The surface covered by this nanobody was mostly helical: a stretch rich in glutamates, interspersed with threonines, leucines, a valine and a histidine, together with a few residues near the N-terminus. It belonged to a CARD domain-containing protein from teleost fish.

Target: MSDISESIKDAVISVLPSVPEETLTLLVETILHQGVESKDDLQYIREQEIAEVIRPIQCRKLLNAWK

Starting nanobody: QVQLVESGGGLVQAGGSLRLSCAASGRDSNVVGMGWFRQAQGKEREFVATISYSLGSTYYTNSVKGRFTISRDDATNTVYLQMNSLKPEDTAIYYCAARVVGRANTIRKESAYLYWGQGTQVTVSS

The predicted pose of the binder on its target:
């Protein structure tokens, strides 16, 4: 697991601690695919880019925490 | 485009081991992982195992946990399925498949996988 992959995983868990492991994997893969290179890049993720993987409330919680 | 070629299938006695290989060629930046599915005669194709490229996480169907191990050699772009303690119930055609981002909300369904190999037969005799 790369350092950026682990950083993104941690950034998700800190907001959504109960997310299932398989969903977490899909979410981190999706975020990496957007070209995120650091935790600071998470502020630029838009809801539409992750909406397929998680529910709308979860999306809003993540995005609020990352902005 | 990605092409997948499986190898390593064959006939083995119950309790034995086989190692399947899946060599991938070509490129698709949307590919995020690789999995194995199997189809026994007269049955639907079912999920066996998958590995995430970026996270290294592995997931298995319950009937193979502790007996099968999926792994990847990044240098050769090859994914393996080490099958130990084989049972007659493991007899099937085994397919490797490439999983792409954004295609499905689960890693266990065929709908998450875009590219498929032709399959390799594994036969476990009692």
């Amino acid at each position: 697991m790369s350092d950026i992959s682990e950083s993104i995983k941690d950034a998700v868990i800190s907001v959504l601690p109960s997310v299932p492991e398989e969903t977490l994997t899909l979410l981190v893969e999706t975020i990496l695919h957007q070209g995120v290179e650091s935790k600071d890049d998470l502020q630029y993720i838009r809801e539409q880019e992750i909406a397929e993987v998680i529910r709308p409330i979860q999306c809003r919680k993540l995005l609020n925490a990352w902005k | 485009q990605v092409q997948l070629v499986e190898s390593g299938g064959g006939l083995v006695q119950a309790g034995g081991s086989l190692r399947l290989s899946c060599a991938a060629s070509g490129r698709d930046s949307n590919v995020v992982g690789m999995g194995w599915f199997r189809q026994a005669q007269g049955k639907e194709r079912e999920f066996v195992a998958t590995i995430s490229y970026s996270l290294g996480s592995t997931y298995y169907t319950n009937s193979v946990k502790g007996r099968f191990t999926i792994s990847r050699d990044d240098a050769t772009n090859t994914v393996y399925l080490q099958m130990n303690s084989l049972k007659p119930e493991d007899t099937a055609i085994y397919y490797c498949a490439a999983r792409v981002v954004g295609r499905a909300n689960t890693i266990r369904k065929e709908s998450a996988y875009l590219y498929w190999g032709q399959g390799t037969q594994v036969t476990v005799s009692s």

The structures were computed, and every outcome came from comparing predicted interfaces, not from measurement. Residues were numbered sequentially along each chain rather than by an antibody scheme, and all replacements were in the binder.

## Variant 1: R99Q

We begin in CDR3, where R99 formed a salt bridge with target E29. With R99Q, predicted binding was far weaker, and the nanobody had no reliable placement. Glutamine can form hydrogen bonds but has no charge, so the charge pairing probably mattered.

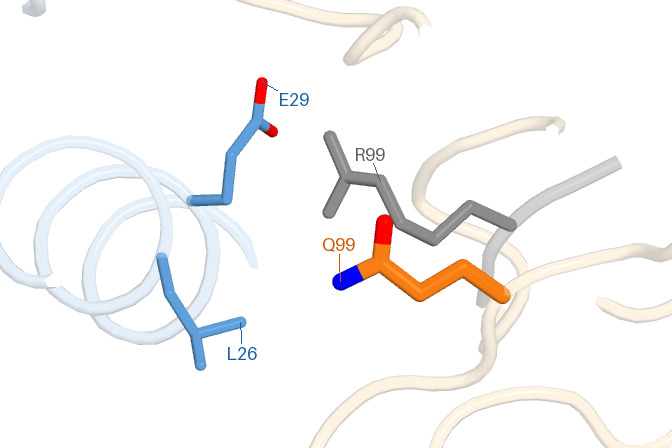
R99Q near target L26 and E29, with the old side chain in gray, the new one in orange and target residues in blue. Dashes in these pictures mark polar contacts in a single prediction; the discussion ignores those that don't recur across predictions.

## Variant 2: G102R

G102R replaced a CDR3 glycine that only grazed target E52. Predicted binding fell sharply, leaving no trustworthy contacts to inspect. Arginine might seem suited to an acidic surface, but perhaps the loop had no room for it.

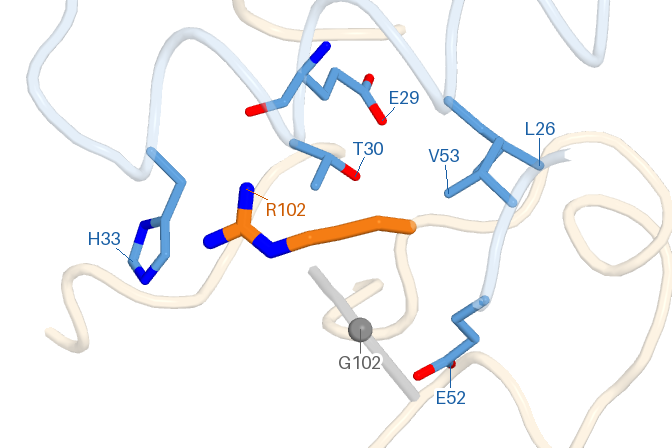
G102R, overlaid on the earlier pose, near target E29, T30, H33 and E52.

## Variant 3: S29G/Y59P/R99N

This variant changed all three loops. Binder S29 brushed target H33, and R99 paired with target E29. In CDR2, Y59 lay against target E21, E22 and T25, hydrogen bonding to T25 and the E21 backbone.

The result was much weaker predicted binding, with no settled complex. Losing either the ring or the charge could explain it.

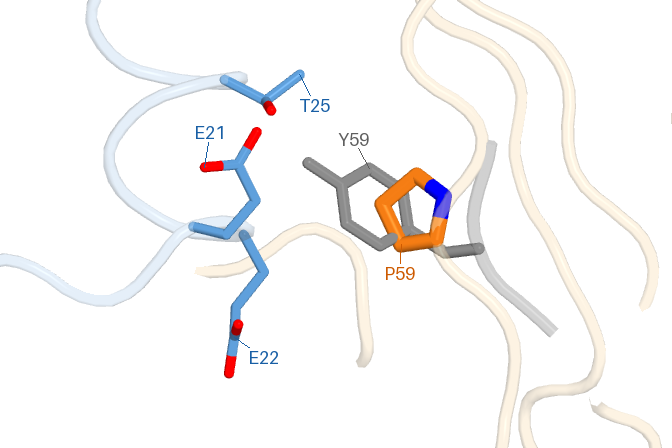
Y59P beside target E21, E22 and T25.

## Variant 4: N30L

In CDR1, N30 made a hydrogen bond to target H33. N30L weakened predicted binding greatly and left the pose uncertain. Leucine is similar in size, but its side chain cannot make that bond, a plausible cause.

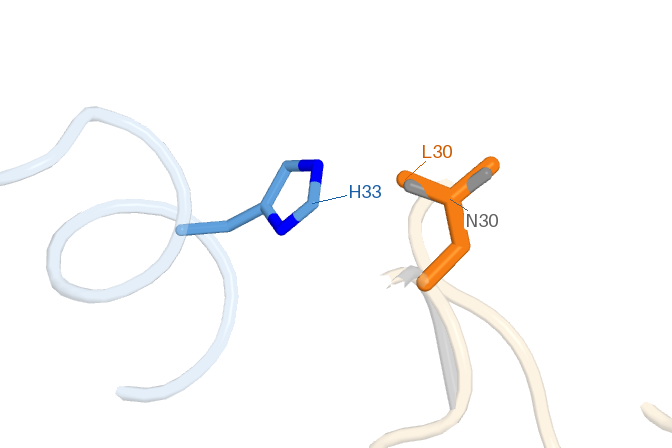
N30L, overlaid on the earlier pose, beside target H33.

## Variant 5: S54V

S54V altered a CDR2 residue whose backbone hydrogen bonded to target S5. Predicted binding stayed about the same, and the replacement was not kept. V54 rested against target E29 instead, while target T25 gained a hydrogen bond from binder S57 and lost its packing with Y59. These changes may have cancelled out.

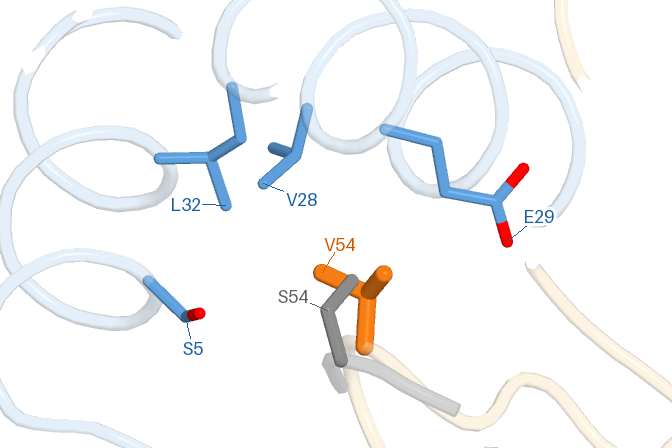
S54V among target S5, V28, E29 and L32.

## Variant 6: L55T

Next door, L55 nestled against target M1, T25 and V28. After L55T, predicted binding was much weaker and no dependable pose emerged. The shorter, more polar threonine probably could not cover this largely nonpolar patch.

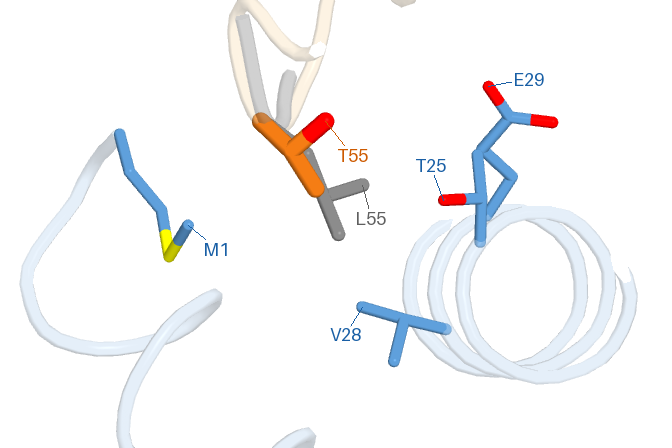
L55T, overlaid on the earlier pose, near target M1, T25 and V28.

## Variant 7: S52Y/N105S/I107F

Binder S52, in CDR2, hydrogen bonded to target E29. In CDR3, N105 skimmed target L26 and E52, and I107 leaned on target E22 and L26. Replacing all three made predicted binding far weaker, with no clear placement. Two new aromatic rings may have crowded the interface.

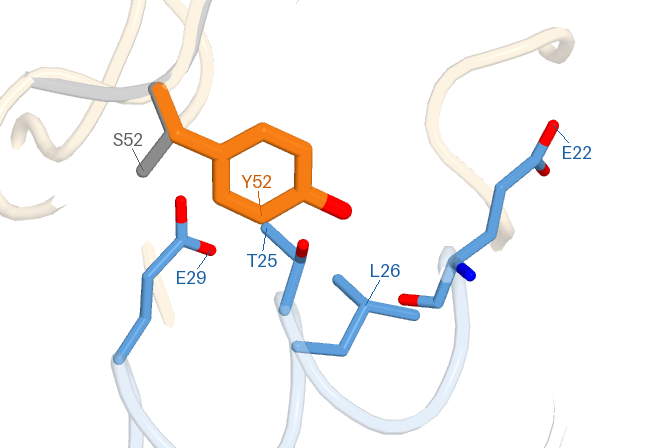
S52Y, overlaid on the earlier pose, near target E22, T25, L26 and E29.

## Variant 8: S29E/S54D/T106S

Here binder S29 and T106 made only glancing contact, with target H33 and L26 respectively, while S54 had its backbone bond to target S5. Predicted binding dropped steeply, and the geometry became unreliable. The acidic surface may have repelled the two added carboxylates.

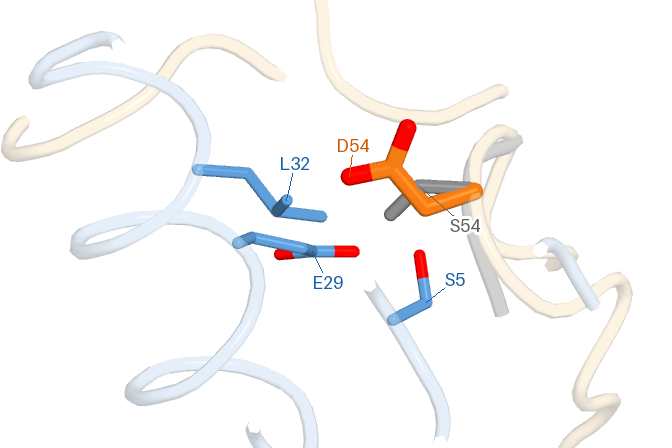
S54D, overlaid on the earlier pose, near target S5, E29 and L32.

## Variant 9: S52R/V101R/G102K

Now take three positive charges. They replaced S52, bonded to target E29; V101, resting on target T30 and H33; and G102, just reaching target E52. Predicted binding was far weaker, without a credible pose. Complementary charge apparently could not make up for putting long side chains where small ones had fitted.

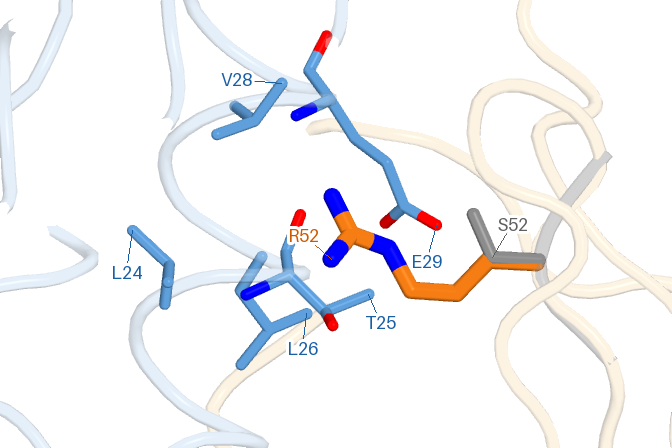
S52R, overlaid on the earlier pose, near target T25, L26, V28 and E29.

## Variant 10: V101L/A104G/A112S

These replacements all lay in CDR3. V101 touched target T30 and H33, A104 grazed target L26, and A112 had no consistent partner. Predicted binding was essentially unchanged, so the starting nanobody remained the best design so far.

L101 met target E29 and H33, and I107 gained contact with target T25, while G104 and S112 made no lasting contact. Leucine seemed to be tolerated, at least in this company.

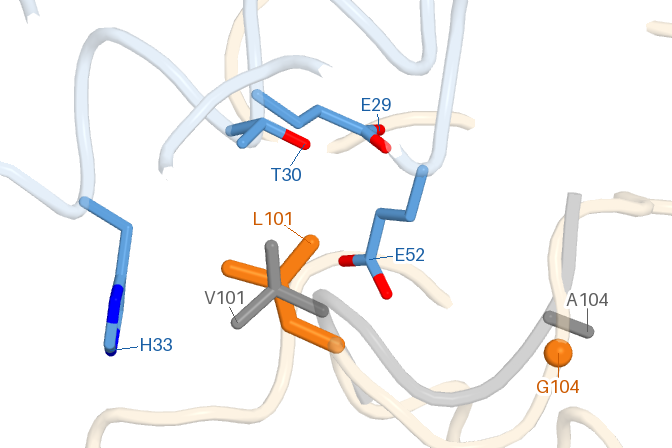
V101L/A104G near target E29, T30, H33 and E52.

## Variant 11: S54A

S54A removed the hydroxyl from the serine whose backbone bonded to target S5. Predicted binding became stronger, making this the best design so far.

The backbone bond survived, as it needed no hydroxyl. Binder L55 gained packing against target S5, and S57 bonded to target T25, although Y59 lost its packing there. Valine had caused the same shifts around that threonine without benefit, so alanine's advantage may have been a size that let the loop stay close to target S5.

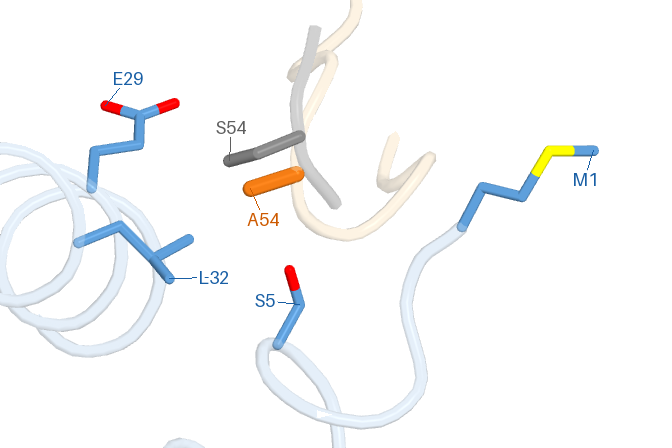
S54A among target M1, S5, E29 and L32.

## Variant 12: Y59F/V101L/G102S

With A54 in place, Y59 lay against target E21 and E22 and hydrogen bonded to target T25 and the E21 backbone. V101 touched target H33, and G102 brushed target E52. The three replacements strengthened predicted binding and joined S54A in the best design so far.

F59 gave up the hydrogen bonds but packed against target E21, E22 and T25, and L101 spanned target E29, T30 and H33. S102 had no steady partner, and L55 lost contact with target T25. Broader nonpolar packing at 59 and 101 may have helped, since even glutamate offers a hydrocarbon stem, but no single replacement could be credited.

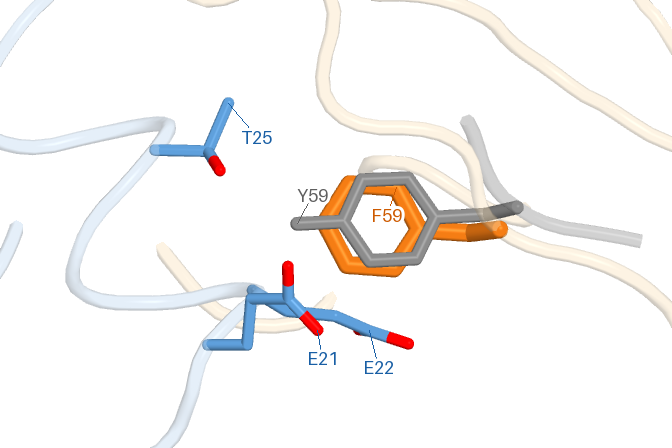
Y59F beside target E21, E22 and T25.

## Variant 13: S52K/Y53N/L55T

In CDR2 of that design, S52 bonded to target E29, Y53 skimmed target M1, and L55 covered target S5, K9 and V28. This variant had much weaker predicted binding and could not be placed with confidence. L55T had already been damaging alone, and lysine may also have fitted poorly in the serine's space.

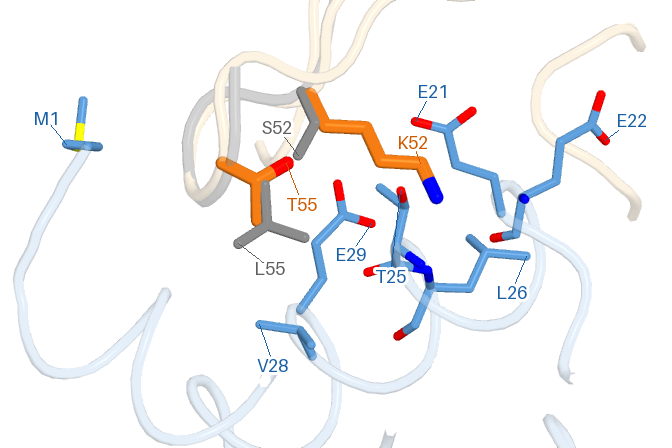
S52K/L55T, overlaid on the earlier pose, near target M1, T25, V28 and E29.

## Variant 14: A54R/F59Y/A104G

A54 held the backbone bond to target S5, F59 lay across target E21, E22 and T25, and A104 lightly touched target L26. Changing them weakened predicted binding greatly.

Y59 kept the packing and bonded to target T25, while G104 had no stable contact. R54 rested on target L32 without the backbone bond, and L55 traded target S5 and K9 for T25. The bulky arginine may have displaced CDR2, though it was not tested alone.

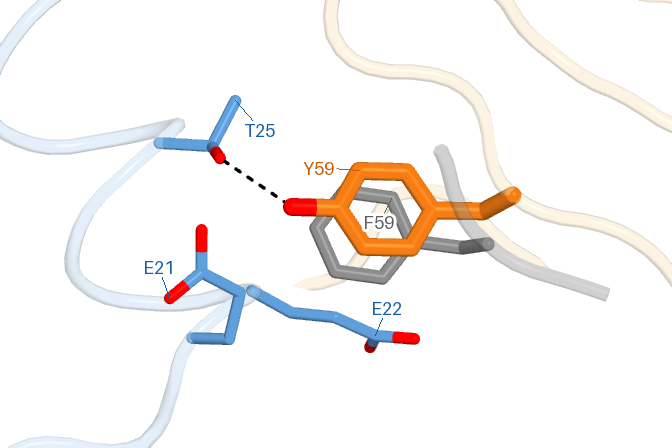
F59Y beside target E21, E22 and T25.

## Variant 15: A54D/F59N/R103K

Again the replacements involved A54, bonded to target S5, and F59, against target E21, E22 and T25. They were joined by CDR3's R103, which had no regular partner. Predicted binding came out far weaker.

D54 moved to target L32, L55 again exchanged target S5 and K9 for T25, and K103 just reached target E52. N59 made no steady contact, and binder R108 lost its salt bridge to target E22. Disturbing two parts of the interface together probably explained the loss.

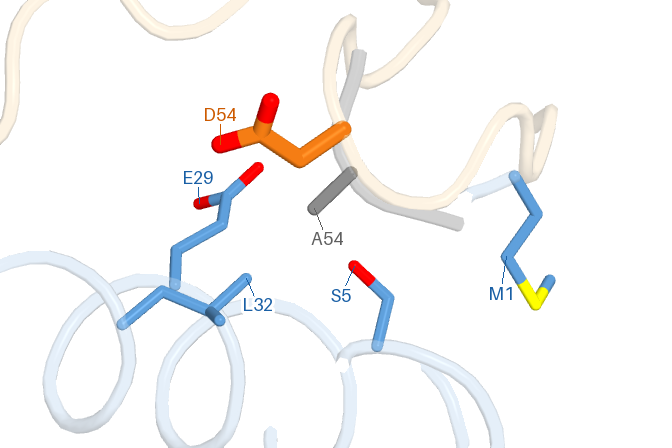
A54D among target M1, S5, E29 and L32.

## Variant 16: A54L/R99A/A104L

Here A54 bonded to target S5, R99 paired with target E29, and A104 grazed target L26. Much weaker predicted binding followed their replacement, with no convincing pose. Removing the salt bridge was a likely cause, although the larger leucines could have contributed.

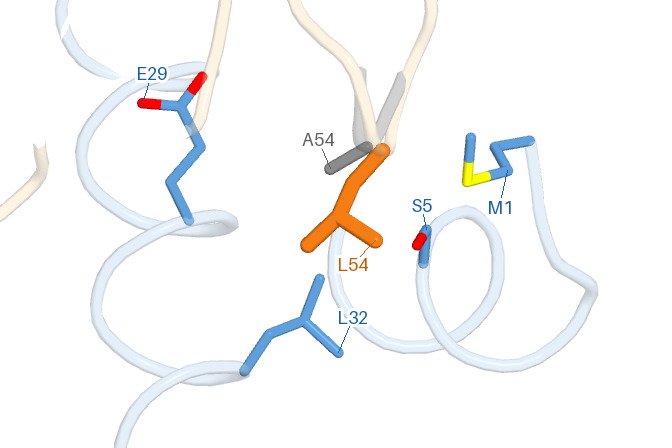
A54L, overlaid on the earlier pose, near target M1, S5, E29 and L32.

## The design and its target

The best design overall carried S54A/Y59F/V101L/G102S. Its predicted binding was far stronger than the starting nanobody's, and its interface was modelled with moderate confidence.

Final nanobody: QVQLVESGGGLVQAGGSLRLSCAASGRDSNVVGMGWFRQAQGKEREFVATISYALGSTFYTNSVKGRFTISRDDATNTVYLQMNSLKPEDTAIYYCAARVLSRANTIRKESAYLYWGQGTQVTVSS

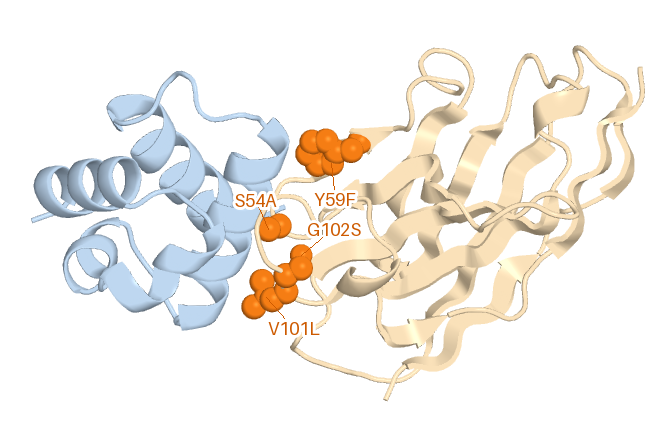
The whole final complex, with the target in pale blue, the binder in pale orange and side chains that differ from the start as orange spheres.

So what did this target want? The predictions favored precisely placed polar partners: binder R99 and S52 for target E29, R108 for target E22, and S57 for target T25. Around them they favored nonpolar packing, with leucine at binder positions 55 and 101 and an aromatic ring at 59, alongside the retained V32 and I107. At 54, a small alanine that kept the backbone bond to target S5 did best.

They disfavored removing R99, shortening L55 to threonine and replacing N30 with leucine. Variants with bulky residues at 52, charged residues or leucine at 54, or no ring at 59 also fared poorly, though always alongside other replacements. Acidic as the surface was, no variant with extra positive charge was favored, which suggested that a charge had to fit as well as attract.